A phenylalanine in a loop of the target, a glyoxalase-related protein domain-containing protein from Ketogulonicigenium vulgare, offers its aromatic ring to the nanobody examined here.

The target sequence is: MARIDHLKTEARALRAQNPHLTHSAALESVAQSHGYRDWNTASADAQRPLELGAPVAGHYLGHAFTGRLLDVQTLDASGRQRLTVQFDTPIDVVESQHFSAYRQRATATVEANGVSPARLGNGTPQMQIWRDSRRM

The starting nanobody is: QVQLVESGGGLVQAGGSLRLSCAASRSIGGFLQVGWYRQAPGKQRELVADILDNGSTYYADSVKGRFTIARDNAKNTAYLQMNSLKPEDTAVYYCNALIDGVELLDLWGQGTQVTVSS

In silico complex, binder last:
């Protein structure tokens, strides 16, 4: 699931710093550092819908963020949600070397996996969001 | 749902002018930012001109003084006025827009060909 991909990225970084760790051991270690018992529990949690007030992290318009959910609307039975995120640090939403426009919050529609169907010009999602379990 | 539709390209002799248009297919809350890009065969896509909702503009050095970017929010349209065209301006021109609204939309047009003959 795309929500779990950030933990997979952490595990790859951990292995780069600790080359004697197996892939499986790195995944388990990362899951435990985020407060999960094991990788299977982290994977199962990644399938759960995001809830109002949850601490979240992700990327919006190509920018990494942390924040909280201010609003959550379930749109249909497939698990699509419309989310409003309050960012901890404002995001410059203008993709230009020459201009800036900062926003403290954003609304986006995501599939059940936390990935928006809306895409940037380079094909990456406009929003990718997951539960920030380290702050739970 | 919302698409950017480019028009105004074509064949023109050197020294001529063209006006490119980039129109939203539906009524929108406004353009937060519009950029015009171009890509010539065998070259990388380059930013030509940029305009922000507050009217601030940027132009690449190769087009300063010849090209003017503008927008008309009442028509949901952005323009690139291209004067004193040179064969080096031959490219596919693309508009990119960040459209303001409840959810921001980052959209690209499909491109319009500009060919400048000597």
């Amino acid at each position: 699931m795309a929500r779990i991909d950030h933990l997979k990225t952490e595990a790859r970084a951990l292995r780069a710093q600790n080359p004697h760790l197996t892939h499986s051991a790195a995944l388990e270690s990362v899951a435990q550092s985020h407060g999960y018992r094991d990788w299977n529990t982290a994977s199962a949690d990644a399938q759960r819908p995001l809830e109002l007030g949850a601490p979240v992290a992700g990327h919006y318009l190509g920018h990494a963020f942390t924040g909280r959910l201010l609003d959550v609307q379930t749109l249909d039975a497939s698990g699509r949600q419309r989310l409003t995120v309050q960012f901890d640090t404002p995001i410059d939403v203008v993709e230009s070397q020459h201009f800036s426009a900062y926003r403290q919050r954003a609304t986006a529609t995501v599939e059940a996996n936390g990935v928006s169907p809306a895409r940037l010009g380079n094909g990456t999602p406009q929003m990718q969001i997951w539960r920030d379990s380290r702050r739970m | 749902q919302v698409q950017l539709v480019e028009s105004g390209g074509g064949l023109v002799q050197a020294g001529g002018s063209l006006r490119l248009s980039c129109a939203a297919s539906r009524s929108i809350g406004g353009f937060l930012q519009v950029g015009w890009y171009r890509q010539a065969p065998g070259k990388q896509r380059e930013l030509v001109a940029d305009i922000l909702d507050n009217g601030s503009t940027y132009y690449a050095d190769s087009v300063k003084g010849r090209f003017t970017i503008a927008r008309d929010n009442a028509k949901n349209t952005a323009y690139l006025q291209m004067n004193s065209l040179k064969p080096e301006d031959t490219a596919v021109y693309y508009c990119n827009a960040l459209i303001d609204g409840v959810e921001l939309l980052d959209l690209w047009g499909q491109g319009t060909q500009v060919t400048v003959s000597s």

Residues are numbered sequentially along each chain, without an antibody numbering scheme. All structures and effects on binding are computational predictions, and none has been measured.

That phenylalanine, Phe99, is surrounded by Asp50, Leu52, Ser56 and Tyr58 of the binder's CDR2. Nearby, the binder's Gln33 and Leu98 rest against the target's Val94. CDR3 extends over the rest of the site, pairing its Asp100 and Glu103 with the target's Arg103 and Arg82, respectively.

The first variant carries Glu103→Asn in CDR3, and its predicted binding outlook is negative. The binder's glutamate forms a salt bridge with the target's Arg82, lies along the strand from Thr107 to Thr109, and hydrogen-bonds to both the side chain and backbone of Thr109. Asparagine is shorter and uncharged, so it probably cannot sustain this network. The variant has no reliable pose, and the starting design stands.

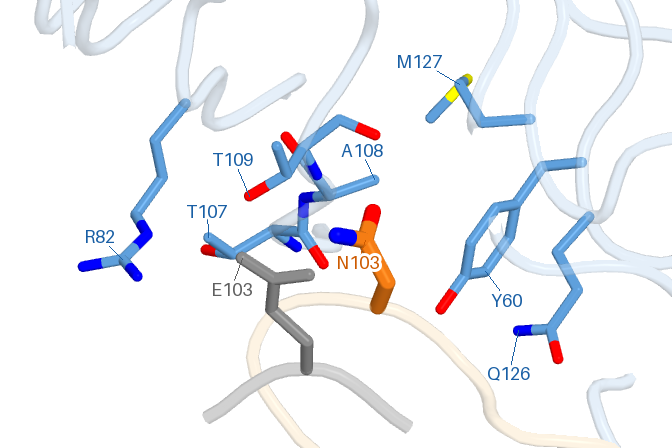
Glu103→Asn is laid onto the earlier pose near the target's Arg82 and Thr107 to Thr109, with the old side chain gray, the new one orange and target residues blue. The close-ups each come from a single predicted structure, whose polar contacts are dashed; only those that persist from model to model count as bonds in the text.

Where Leu32→Pro in CDR1 and Ile51→Val in CDR2 are made together, predicted affinity falls sharply. The original residues only graze the target, at Val93 and Phe99 respectively, yet the variant cannot be placed with confidence. Proline's constraint on the backbone or valine's smaller volume could disturb the loops, but the contacts do not explain the loss.

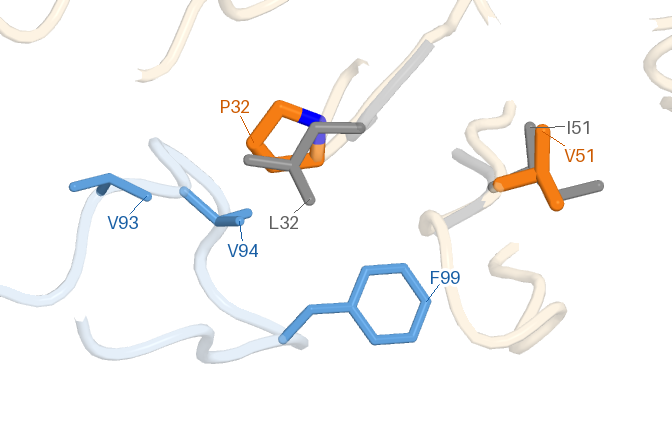
Leu32→Pro and Ile51→Val are laid onto the earlier pose beside the target's Val93, Val94 and Phe99.

If the binder is given Ser56→Asn and Leu104→Val, it will likely bind much more weakly. Ser56 sits against the target's Phe99, while Leu104 meets the target's Val93 and Arg103 and hydrogen-bonds through its backbone to Gln126. No dependable pose remains. Asparagine may crowd the ring, or valine may fall short of its partners, and the two effects cannot be separated.

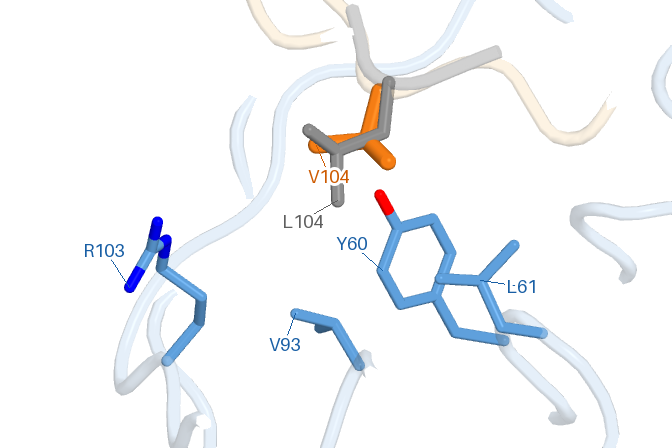
Leu104→Val is shown with the target's Tyr60, Leu61, Val93 and Arg103.

The result for Leu105→Phe in CDR3 is that predicted binding improves. Leucine makes only a glancing contact with the target's Gln126, whereas phenylalanine settles against Ala118. The broad ring plausibly covers a small nonpolar surface that leucine leaves unused. This variant becomes the best design so far, and Phe105 is carried forward.

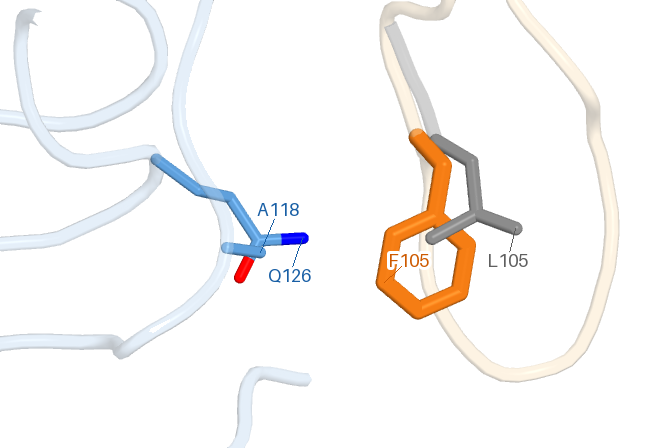
Leu105→Phe is shown with the target's Ala118 and Gln126.

Modelled next is Leu104→Tyr, which appears to impair binding severely. In the best design so far, Leu104 rests on the target's Val93 and keeps its backbone hydrogen bond to Gln126. With tyrosine, the complex has no well-defined arrangement. A rigid ring bearing a hydroxyl may be too bulky for this spot, although an aromatic side chain suits the neighbouring position.

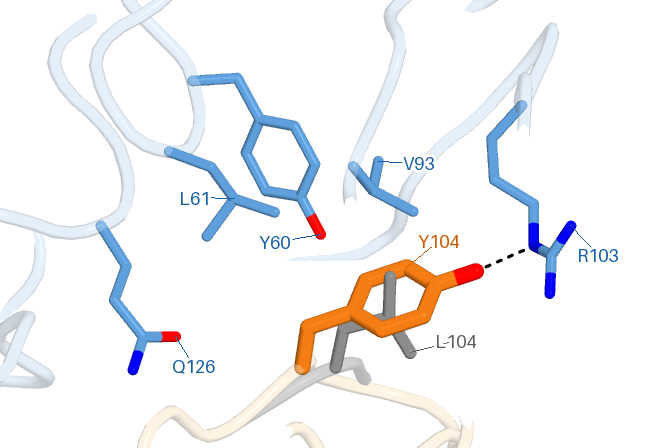
Leu104→Tyr is shown with the target's Tyr60, Leu61, Val93, Arg103 and Gln126.

For Asp100→Ile in CDR3, the predicted outlook is strongly negative. The aspartate forms a salt bridge with the target's Arg103, while isoleucine makes no persistent contact with the target. A hydrocarbon side chain cannot balance the arginine's charge, and the loss of that pairing probably accounts for the decline.

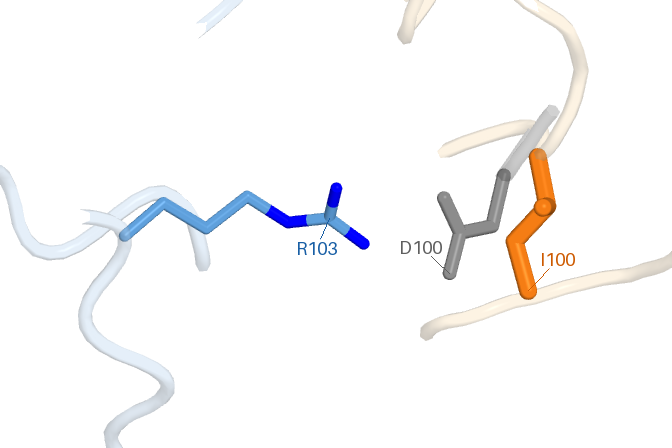
Asp100→Ile is shown with the target's Arg103.

With Asp100→Glu, the binder's computed affinity climbs. Both acids form the salt bridge with the target's Arg103, so the contacts alone do not explain the gain. Glutamate's extra methylene may let the carboxylate reach the arginine with less strain. Glu100 joins Phe105 in the best design so far.

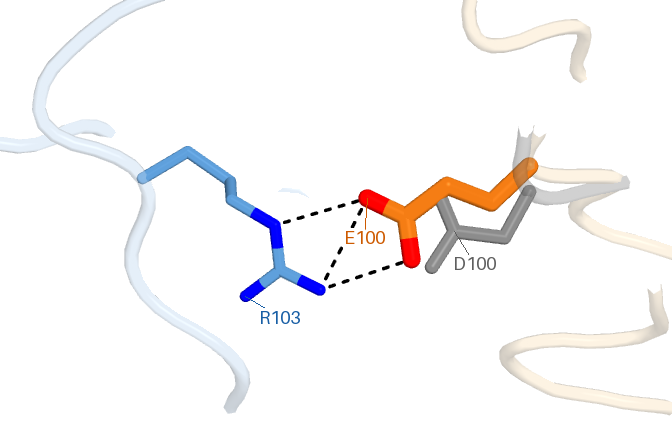
Asp100→Glu is shown with the target's Arg103.

Given Leu52→Ile and Leu104→Met together, the nanobody is expected to bind better. Isoleucine lies against the target's Phe99, as leucine does. Methionine preserves the contact with the target's Val93 and the backbone hydrogen bond to Gln126, and also reaches Leu61, as a long, flexible nonpolar chain is well suited to do. Elsewhere, the binder's Leu32 gains a contact with the target's Ala101. Neither substitution can be credited alone, and both enter the best design so far.

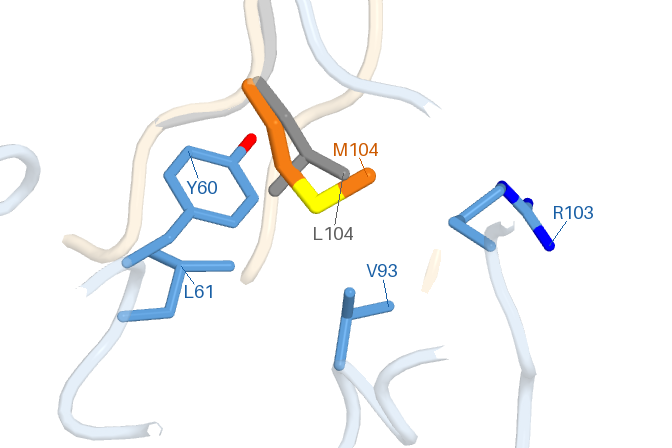
Leu104→Met is shown with the target's Tyr60, Leu61, Val93 and Arg103.

The consequence of Ile52→Thr is that predicted binding deteriorates greatly. Isoleucine presents a hydrocarbon surface to the target's Phe99. Threonine has the same branching near the backbone but is smaller and carries a hydroxyl, and the variant finds no trustworthy pose. Branching alone therefore seems insufficient beside the ring.

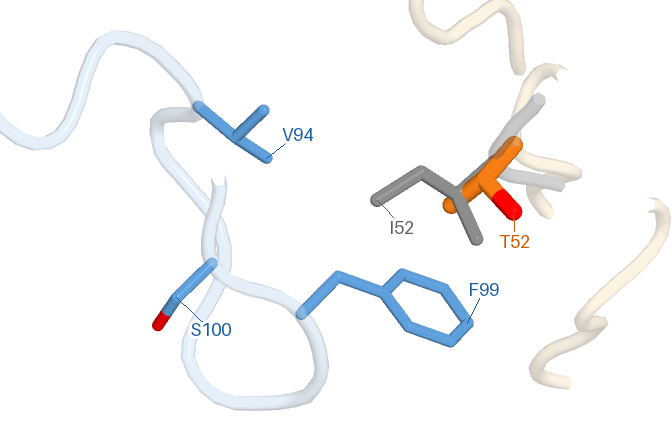
Ile52→Thr is laid onto the earlier pose near the target's Val94, Phe99 and Ser100.

The next model contains Ile52→Asn, which appears to weaken binding drastically. Isoleucine's contact with the target's Phe99 again gives way to an uncertain placement of the binder. Asparagine resembles the original leucine in outline, but its amide would pay a cost for leaving water to face a phenyl ring. This suggests that the position needs nonpolar character as well as shape.

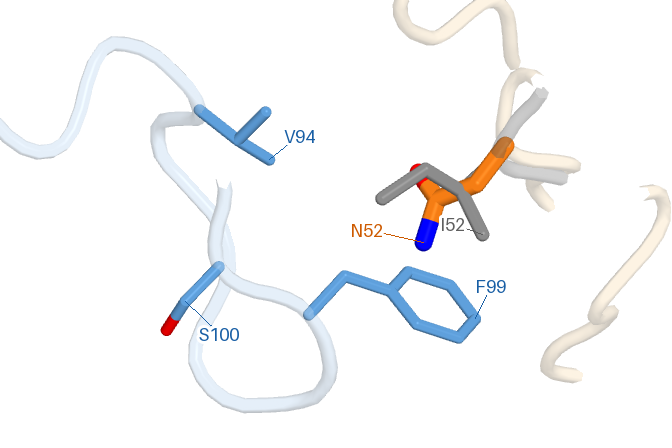
Ile52→Asn is laid onto the earlier pose near the target's Val94, Phe99 and Ser100.

The pair Val102→Tyr and Glu103→Ile has a very unfavourable predicted outlook. The binder's Val102 only brushes the target's Thr107, whereas Glu103 holds the salt bridge to Arg82 and the hydrogen bonds to Thr109. The variant yields no credible pose. Isoleucine can supply none of those polar interactions, which agrees with the result for asparagine at this position, but the bulky tyrosine may also contribute.

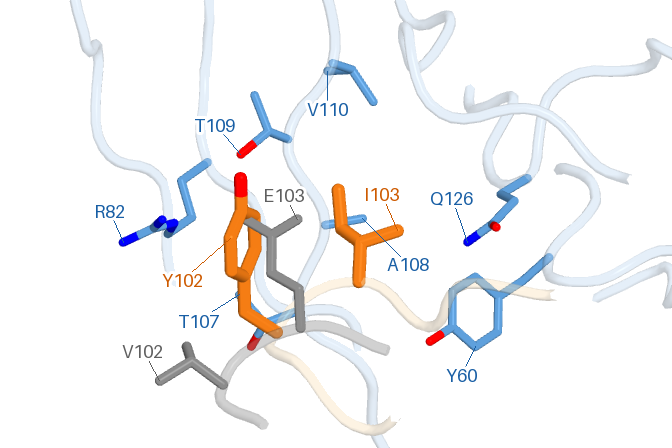
Val102→Tyr and Glu103→Ile are laid onto the earlier pose near the target's Arg82 and Thr107 to Val110.

When Phe105→Leu restores the starting residue, modelled affinity drops. Phenylalanine sits firmly on the target's Ala118, while leucine only skims Ala118 and Gln126. The reversal supports the inference that the ring's coverage of Ala118 is useful, even after the changes at positions 52, 100 and 104. Phe105 is retained.

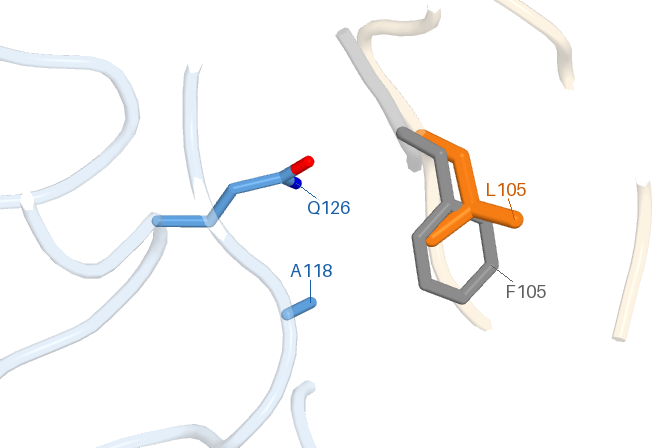
Phe105→Leu is shown with the target's Ala118 and Gln126.

A binder carrying Ile52→His will likely bind the target far less well. The pose shifts, and in place of isoleucine's contact with the target's Phe99, histidine makes only faint contacts with Ala101 and Arg103. Although an imidazole can stack on an aromatic ring, its polarity and flat shape appear ill suited to this space.

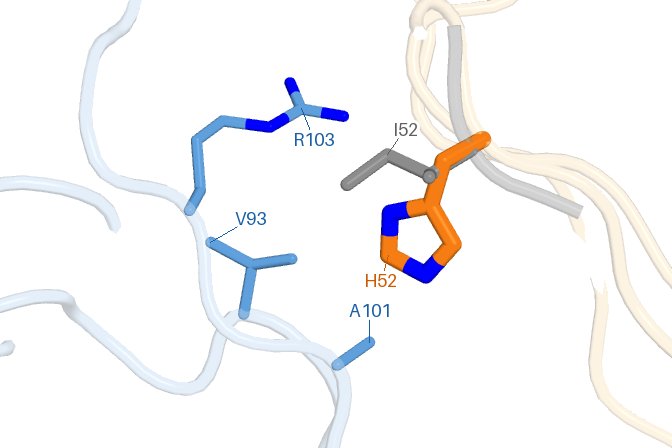
Ile52→His is shown near the target's Val93, Ala101 and Arg103, with the old binder laid onto the new pose.

The finding for Leu32→Trp is that computed binding suffers a large decline. In the best design so far, this CDR1 leucine touches both Val94 and Ala101 of the target. With tryptophan, the binder's position becomes unresolved. The indole is probably too large for a space that leucine already occupies.

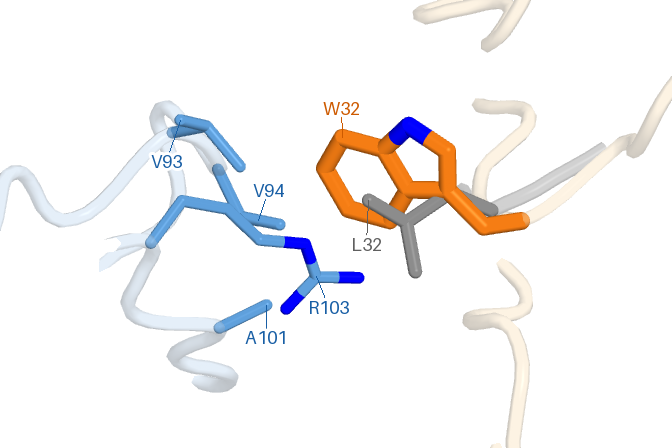
Leu32→Trp is laid onto the earlier pose near the target's Val93, Val94, Ala101 and Arg103.

In the model with Tyr58→Gln, binding appears to be heavily impaired. The CDR2 tyrosine lies against the target's His98 and Phe99. The variant adopts a different pose, in which glutamine meets the target's Arg105 instead. A flexible amide lacks the broad face that tyrosine offers to the two rings, and that face may help to fix the binder's orientation.

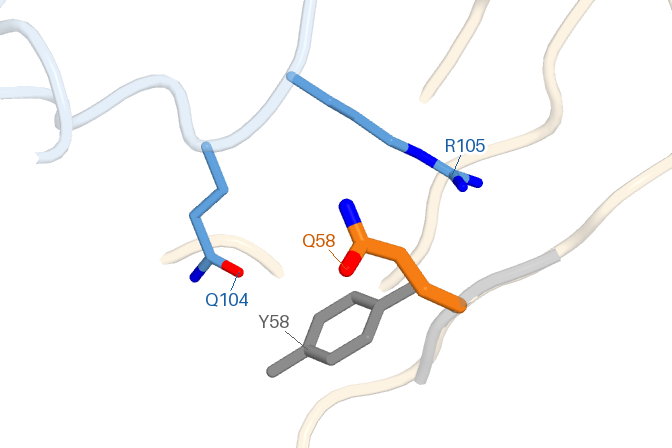
Tyr58→Gln is shown near the target's Gln104 and Arg105, with the old binder laid onto the new pose.

For Ser56→Leu, the computed outlook is markedly negative. Serine fits against the target's Phe99, but the leucine variant has no convincing pose. Added hydrophobic surface might seem appropriate beside a phenyl ring, yet there may be room here only for a small residue. The earlier variant containing Asn56 is consistent with this reading, though it also carried a second substitution.

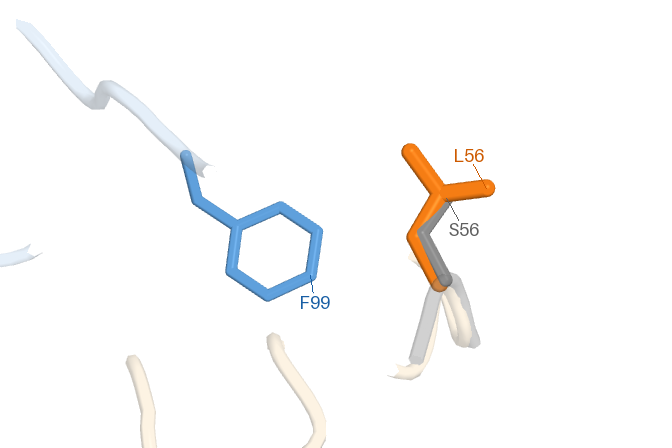
Ser56→Leu is laid onto the earlier pose beside the target's Phe99.

Where Ile52→Ala is made, predicted affinity falls steeply. Alanine still contacts the target's Phe99, but the binder's Tyr58 no longer does. Ile52 may thus help to seat the ring against the rest of CDR2, a role for which a methyl group seems too small. Taken with threonine, asparagine and histidine, this points to a need for both aliphatic character and sufficient volume.

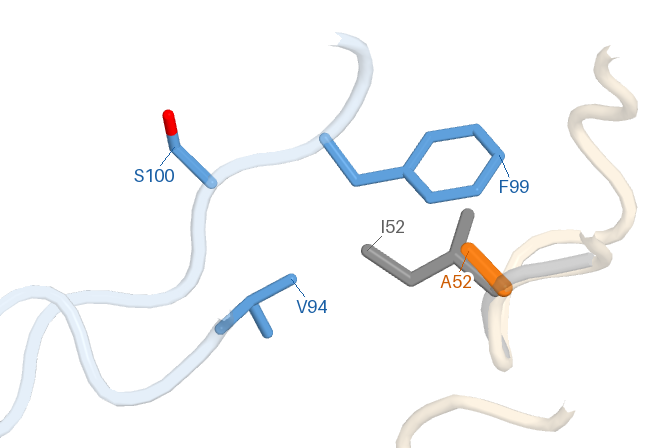
Ile52→Ala is shown with the target's Val94, Phe99 and Ser100.

The best design overall combines Leu52→Ile, Asp100→Glu, Leu104→Met and Leu105→Phe. It is predicted to bind far better than the starting nanobody, although confidence in its modelled interface is only moderate.

Its sequence is: QVQLVESGGGLVQAGGSLRLSCAASRSIGGFLQVGWYRQAPGKQRELVADIIDNGSTYYADSVKGRFTIARDNAKNTAYLQMNSLKPEDTAVYYCNALIEGVEMFDLWGQGTQVTVSS

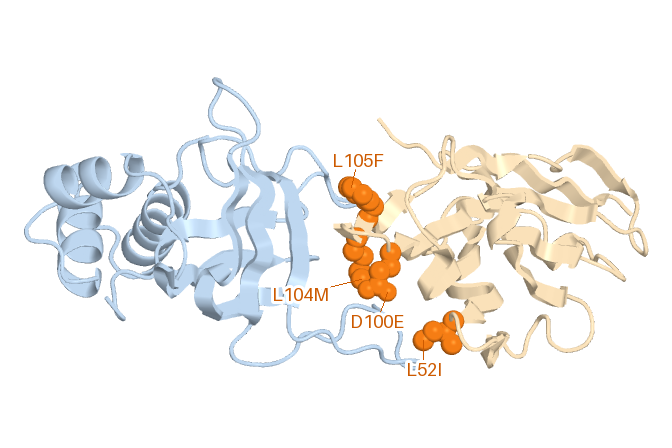
The final complex is shown with the target pale blue, the binder pale orange and the side chains that differ from the start as orange spheres.

The predictions favour a binder that fits closely around the target's Phe99, with isoleucine or leucine at position 52, a small serine at 56 and an aromatic tyrosine at 58. They also favour an acid opposite each of two target arginines: glutamate in preference to aspartate at 100 for Arg103, and glutamate at 103 for Arg82 and the adjacent Thr109. The target's nonpolar patches suit leucine at binder position 32 against Val94 and Ala101, methionine or leucine at 104 against Val93, and phenylalanine at 105 against Ala118. Methionine also reaches the target's Leu61, though its benefit is seen only together with Ile52. The substitutions to avoid, according to these models, are those that remove either negative charge, put a small or polar residue at 52, replace the ring at 58 or 105, enlarge position 56, or introduce a bulky aromatic side chain at 32 or 104.